# Nanobody mutations against a DUF6998 domain-containing protein

The target is a DUF6998 domain-containing protein from Gammaproteobacteria, and the sequence used here may be just one domain of it. Its site combines helices, strands and the loop running toward the C-terminus, with hydrophobic side chains set among polar and charged ones.

Target sequence: MSNVKQIPEKIRKLYDIVNELEAMFPGRHFTPDGHLVGSIGEVLAEYHYGLELFQASVEIHDGKSPCGKLVQVKATQSKSIGLRSEPEHLLVLKILPSGSSEMIYNGPGKIAWAHAGKMQKNGQRALSVTKMRGLMLEIETKHQLPMVAV

The binder is a nanobody of 123 residues, numbered sequentially along the chain and not by an antibody scheme.

Starting design: QVQLQESGGGLVQAGGSLRLSCAASGRTNVLTLTGWFRQAPGKEREFVTAISWSGIPTNYADSVKGRFTISRDNAKNTAYLQMNSLKPEDTAVYYCAGARGFFTFSPSEYRYWGQGTQVTVSS

Here is the predicted structure of the unmutated complex.
Amino acid sequence: MSNVKQIPEKIRKLYDIVNELEAMFPGRHFTPDGHLVGSIGEVLAEYHYGLELFQASVEIHDGKSPCGKLVQVKATQSKSIGLRSEPEHLLVLKILPSGSSEMIYNGPGKIAWAHAGKMQKNGQRALSVTKMRGLMLEIETKHQLPMVAV
Amino acid sequence: QVQLQESGGGLVQAGGSLRLSCAASGRTNVLTLTGWFRQAPGKEREFVTAISWSGIPTNYADSVKGRFTISRDNAKNTAYLQMNSLKPEDTAVYYCAGARGFFTFSPSEYRYWGQGTQVTVSS
């Protein structure tokens, strides 16, 4: 049994526990955030797209695809992401309350960067899920990372 | 906008075979999965199987495992469901569906649906 094959199931179980805690304590927020959400996005990207993840230290890109593209991974549970710089390739996943996920954007970083908002005080440019879904309609298959077998 | 069109349904005797096709057109680059669901009269729509746009099959429903095989021709943007050793209980309308998600048996996570093709297996 491969440990990699368990990743989506483990993430769903994590969100099951989050949902149980929120039911036990109405009005309290147990949703993963920060490094946990980032790590969830990165391991889902490795699982689905075969990324070779770089060390946890901060870089522009989180890993490299099997075809050699440098990839920045963003995971969001909300309506937008923040970009600090232009990546070569951008992969954005939305994580649902169930712990399932959707691909929002899989394409050239330059296209996403060109449509992001102005640089904000926190050093990031905002880009909405709605905008990314629209951009994704125009990304040719050859410019997307293919999903891989596990 | 994604459009899905099923074909290949029909009437077949028990033990026989059919191959269903699902041709995808439009902005198909947003899909991660193409799936097959079926709905018998008076029953809920049930998951049969799915395949990634990269050609990797997912799980098969237990009721069809070993008898049905999903495949994909990327050049034609077409998924196929090869149905062998058909049984009367396989009689249903078969729906092709498209999703942006990665792991789902739930119809609610499939955003695009074909109109369905009837498969009838006579005893």

Every structure here is a computed model, and every outcome is a prediction, not a measurement. Each trial mutates the baseline, meaning the best design so far, and is compared with it.

1. What does N29M/R100H do? In CDR1, Asn29 hydrogen-bonds to the target backbone at Met136, Leu137 and Ile139, and its own backbone bonds to target Gln144. In CDR3, Arg100 pairs its backbone with that of target Met103 and lies against the similarly charged target Arg133. The pair is inferior by the score, so the baseline stays. The model cannot place this binder confidently. Methionine lacks asparagine's hydrogen-bonding amide, a plausible cost, but the two mutations cannot be judged separately.

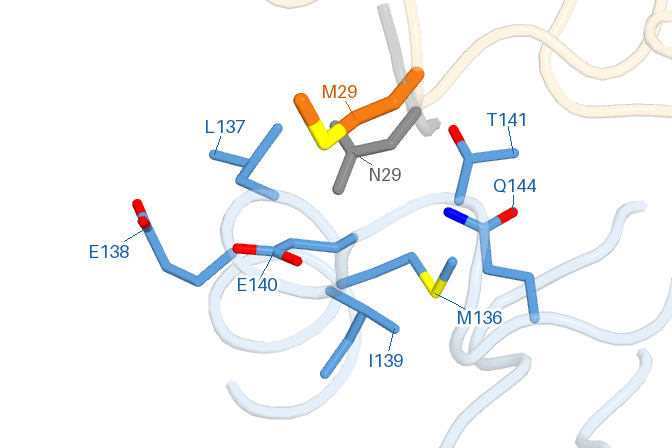
N29M near target Met136, Leu137, Ile139 and Gln144, with the old side chain gray, the new one orange and target residues blue. The close-ups each come from a single predicted structure, whose polar contacts are dashed; only those that persist from model to model count as bonds in the text.

2. How does V30I/F103L compare? Val30 in CDR1 rests on target Met136 and Leu137, while Phe103 in CDR3 has no consistent partner. The change is expected to enhance affinity, and both mutations enter the baseline. Ile30 only grazes target Met103 and Leu137, and Leu103 has no consistent partner either. Binder Arg100 gains a salt bridge to target Glu102, while binder Thr32 leaves target Met147. These contacts neither explain the gain clearly nor show which mutation supplies it.

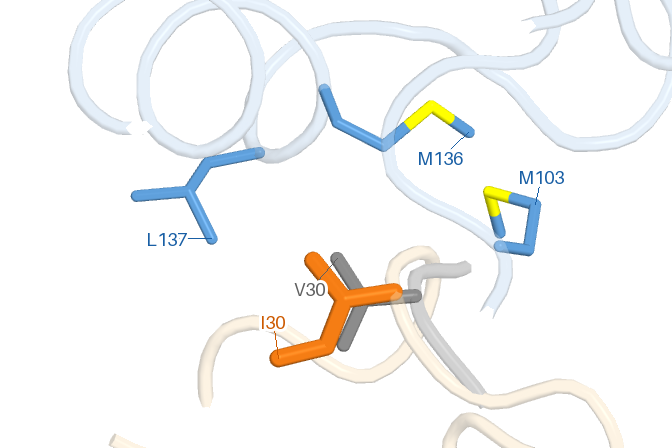
V30I beside target Met103, Met136 and Leu137.

3. What follows from F102L? This CDR3 phenylalanine sits among target His48, Tyr49, Leu93, Ser101, Glu102, Met103 and Met147, a largely hydrophobic pocket. Leucine is far superior by the score and is carried forward. It keeps most of the packing and adds a backbone-to-backbone hydrogen bond with target Ser101. Binder Leu103 now reaches target Pro8, though the Arg100 salt bridge disappears. A smaller, branched side chain probably lets the loop settle closer to the target strand.

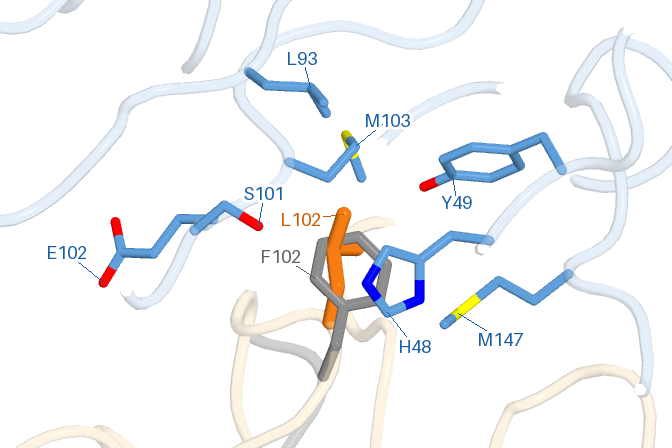
F102L among target His48, Tyr49, Leu93, Ser101, Met103 and Met147.

4. What is the effect of S52Y/R100T? Ser52 in CDR2 touches target Met147, and binder Arg100 still has its backbone bond to target Met103 and its position near target Arg133. The pair is expected to reduce affinity sharply and is discarded. No reliable binding arrangement emerges. Tyrosine may crowd a space suited to serine, or β-branched threonine may disturb CDR3.

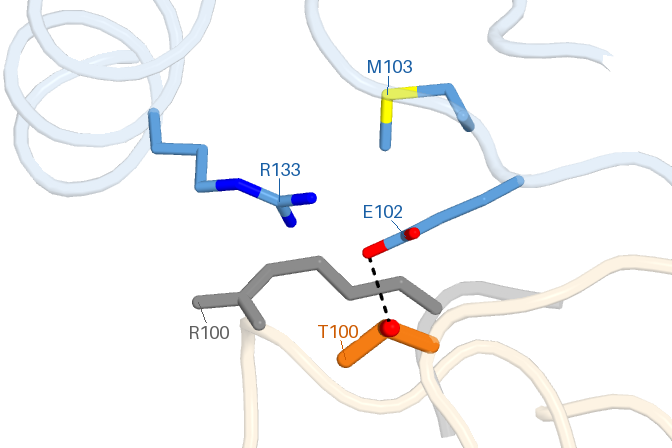
R100T near target Glu102, Met103 and Arg133.

5. How does T104V fare? Thr104 in CDR3 makes no lasting contact with the target. By the score, valine is far inferior, and the baseline is kept. The modelled complex becomes uncertain, so contacts offer no explanation. The two side chains are nearly the same shape, which suggests that threonine's hydroxyl helps organize the loop.

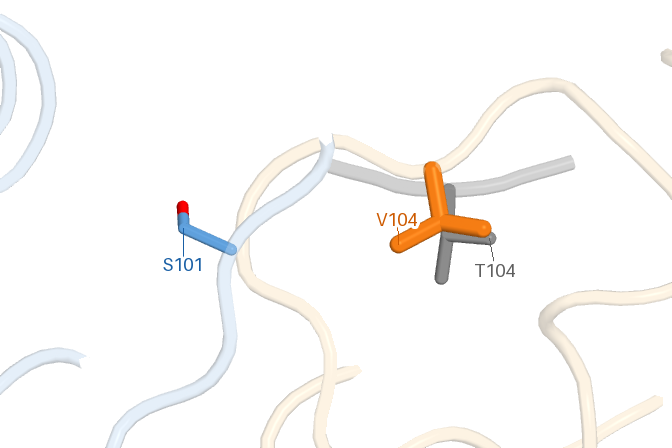
T104V near target Ser101.

6. What happens with I30V, which restores the starting residue? Binder Ile30 now packs against target Leu137. The reversal is expected to reduce affinity, so isoleucine stays. Valine still touches Leu137, and binder Glu109 even gains a hydrogen bond to target Ser98. The contacts do not account for the decline, though the shorter side chain may cover this patch less fully.

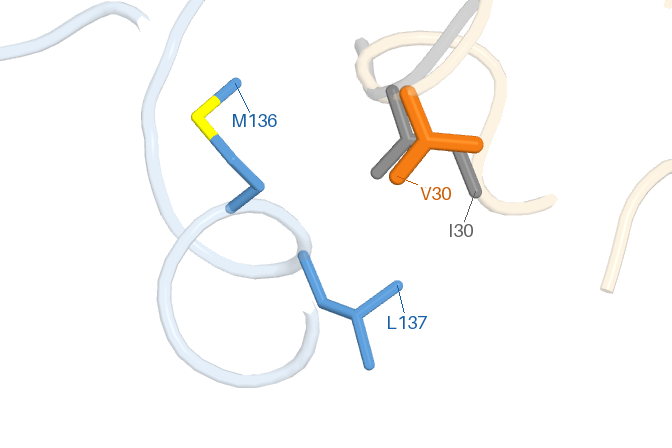
I30V beside target Met136 and Leu137.

7. What comes of I30M/W53F? Binder Ile30 touches target Leu137, and Trp53 in CDR2 lies across target Thr141, Leu145 and Pro146. A large reduction in affinity is expected, and neither mutation is kept. Met30 only brushes Leu137, Phe53 has no stable contact, and binder Arg27 and Asn29 each lose a hydrogen bond. A single ring probably cannot span the surface that tryptophan covers, although methionine may share the blame.

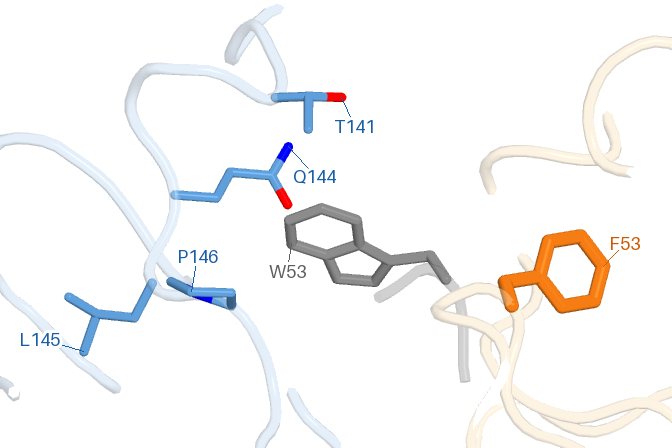
W53F beside target Thr141, Gln144, Leu145 and Pro146.

8. Where does I56A/L103Y lead? Ile56 in CDR2 covers target Val148 and Ala149, and binder Leu103 meets target Pro8. This design is far inferior by the score and is set aside. Its position on the target is too uncertain to read contacts from. Alanine would remove hydrophobic surface at one edge of the site and tyrosine would add bulk at another, and either could be responsible.

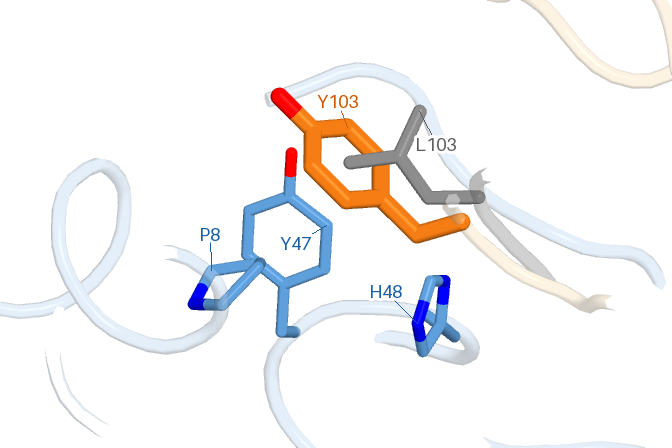
L103Y near target Pro8, Tyr47 and His48.

9. What does S52N do? Binder Ser52 lies against target Met147. Asparagine is expected to reduce affinity greatly, so serine remains. Asn52 keeps the Met147 contact, but binder Asn29 loses its hydrogen bonds to target Met136, Ile139 and Gln144. The larger residue may shift the nanobody enough to pull CDR1 out of place. Crowding would also fit the tyrosine tried in trial 4.

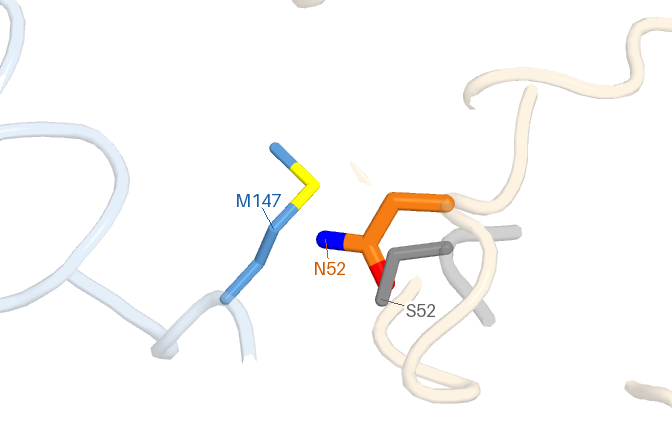
S52N beside target Met147.

10. How does A99T compare? Ala99 in CDR3 has no regular contact with the target. Threonine is superior by the score and joins the baseline. It makes no regular contact either, but binder Glu109 gains a hydrogen bond to target Ser98. That bond also appears in the discarded designs of trials 6 and 9, so it is not a sufficient explanation. Threonine may instead support the loop's shape from within.

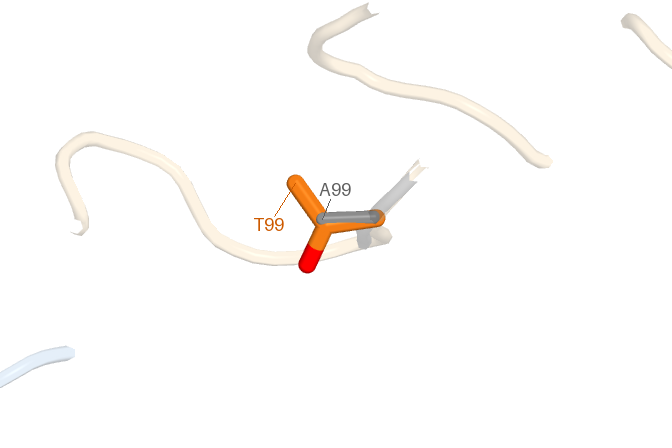
A99T, with no target residue close enough to be drawn.

11. What is the result of G101L/L102M? In CDR3, Gly101 skims target Ser101 and Glu102, while Leu102 fills the pocket and bonds to the Ser101 backbone. The score rates the pair inferior, leaving the baseline as it is. Leu101 adds packing on target Leu96, Ser100 and Glu102, and Met102 keeps both the pocket and the bond. Binder Arg27, however, loses its contacts with target Leu137 and Glu138. The added bulk may tilt the nanobody, or the loop may need glycine's flexibility.

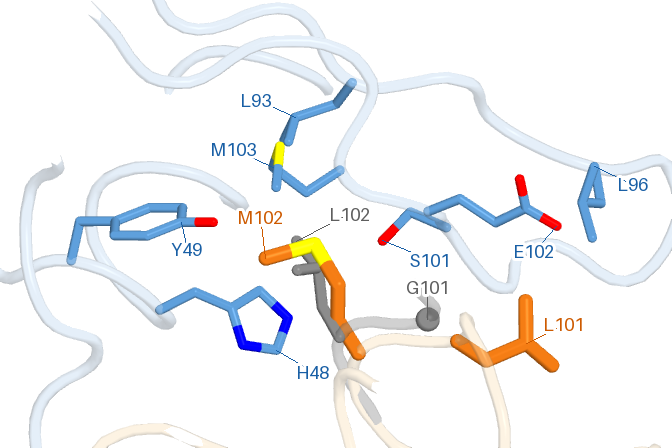
G101L/L102M among target His48, Tyr49, Leu93, Leu96, Ser101, Glu102 and Met103.

12. What follows from R27S? Arg27 in CDR1 packs on target Leu137, hydrogen-bonds to its backbone and forms a salt bridge with target Glu138. Expected affinity is essentially unchanged, and the baseline keeps arginine. Serine makes only faint contact with Leu137. The lost interactions seem to contribute little, perhaps because water competes for them. Their loss is therefore unlikely to explain trial 11 on its own.

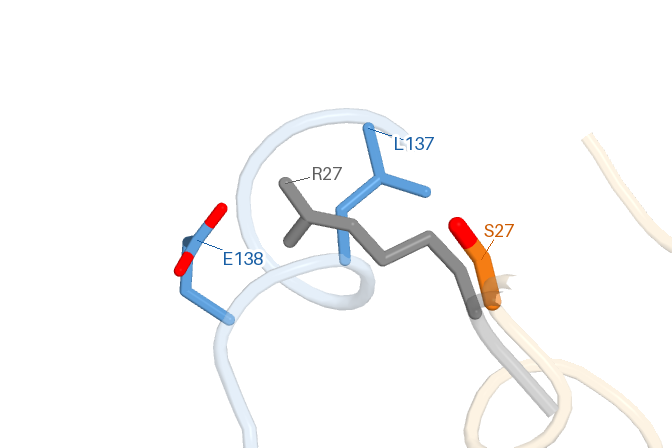
R27S beside target Leu137 and Glu138.

13. How does S54F fare? Ser54 in CDR2 touches target Pro146 and hydrogen-bonds to the backbone of target Met147. The mutant is far inferior by the score and is dropped. Phenylalanine packs on both residues but loses the bond, and neighboring binder Trp53 comes away from target Gln144 and Leu145. The ring probably removes a polar anchor and displaces the tryptophan as well.

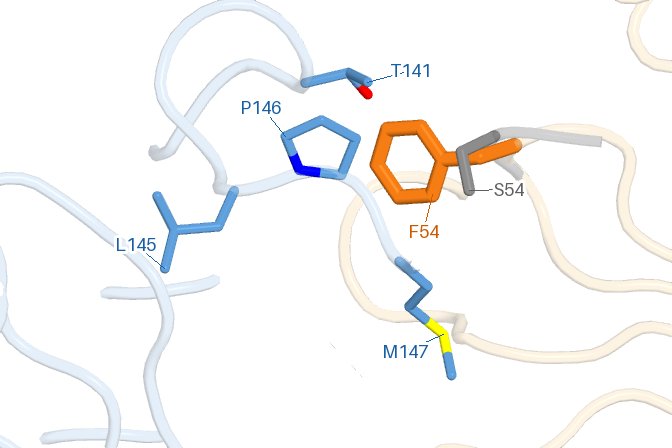
S54F near target Thr141, Leu145, Pro146 and Met147.

14. What is the effect of R27K? Binder Arg27 again starts with its packing and hydrogen bond at target Leu137 and its salt bridge to target Glu138. The two designs are about level by the score, so arginine stays. Lysine keeps the packing and the salt bridge but not the hydrogen bond. Together with the serine result, this points to a tolerant position.

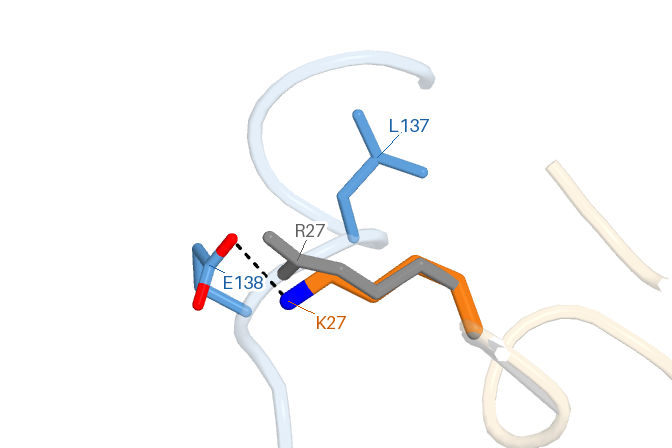
R27K beside target Leu137 and Glu138.

15. What happens with I30Q? In this baseline, binder Ile30 rests on target Met136 and Leu137. Glutamine leaves expected affinity much the same and is not adopted. It packs on Leu137 alone, while binder Arg27 and Asn29 each lose a hydrogen bond and Asn29 gains packing on target Ile139. Since polar glutamine matches isoleucine where valine falls short, reach may matter more here than hydrophobicity.

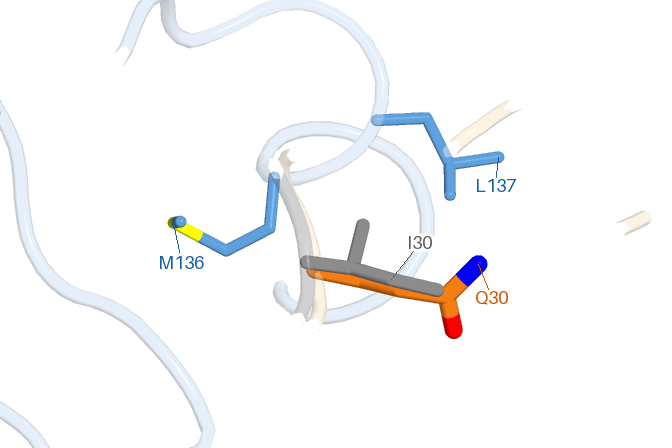
I30Q beside target Met136 and Leu137.

The best design overall is the one from trial 10, carrying V30I/A99T/F102L/F103L. It is far superior to the starting design by the score, and its interface is modelled with confidence.

Final design: QVQLQESGGGLVQAGGSLRLSCAASGRTNILTLTGWFRQAPGKEREFVTAISWSGIPTNYADSVKGRFTISRDNAKNTAYLQMNSLKPEDTAVYYCAGTRGLLTFSPSEYRYWGQGTQVTVSS

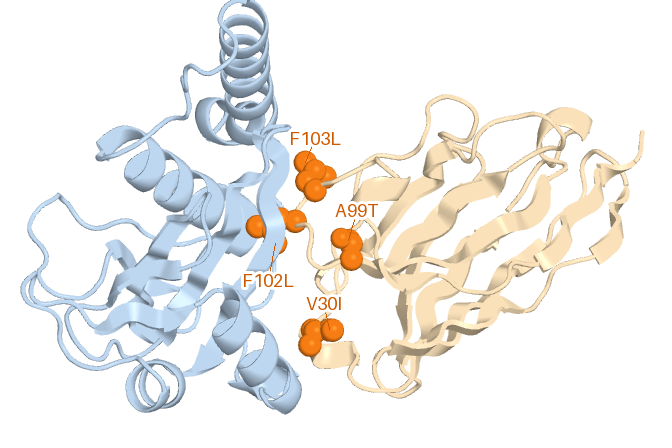
The final complex, with the target pale blue, the binder pale orange and side chains that differ from the start shown as orange spheres.

What does this target want from a binder? In CDR3, the predictions favor leucine over phenylalanine at binder position 102, in the pocket formed by target His48, Tyr49, Leu93 and Met103. Backbone bonds from binder Leu102 and Arg100 hold the loop against the target strand. Threonine is favored at binder positions 99 and 104, although neither makes steady contact with the target.

Along the target's C-terminal loop, the predictions favor small serines at binder positions 52 and 54, the latter bonding to the target Met147 backbone. Broad Trp53 and hydrophobic Ile56 supply the packing. In CDR1, Asn29 offers an amide to the target backbone, position 30 does comparably with isoleucine or glutamine, and position 27 accepts arginine, lysine or serine.

The clearest changes to avoid are asparagine at binder position 52, phenylalanine at 54 and valine at 104, with a lesser predicted cost for valine at 30. Keeping binder Asn29, Trp53, Ile56, Arg100, Gly101 and Leu103 is also prudent, but the evidence for them comes only from paired mutations.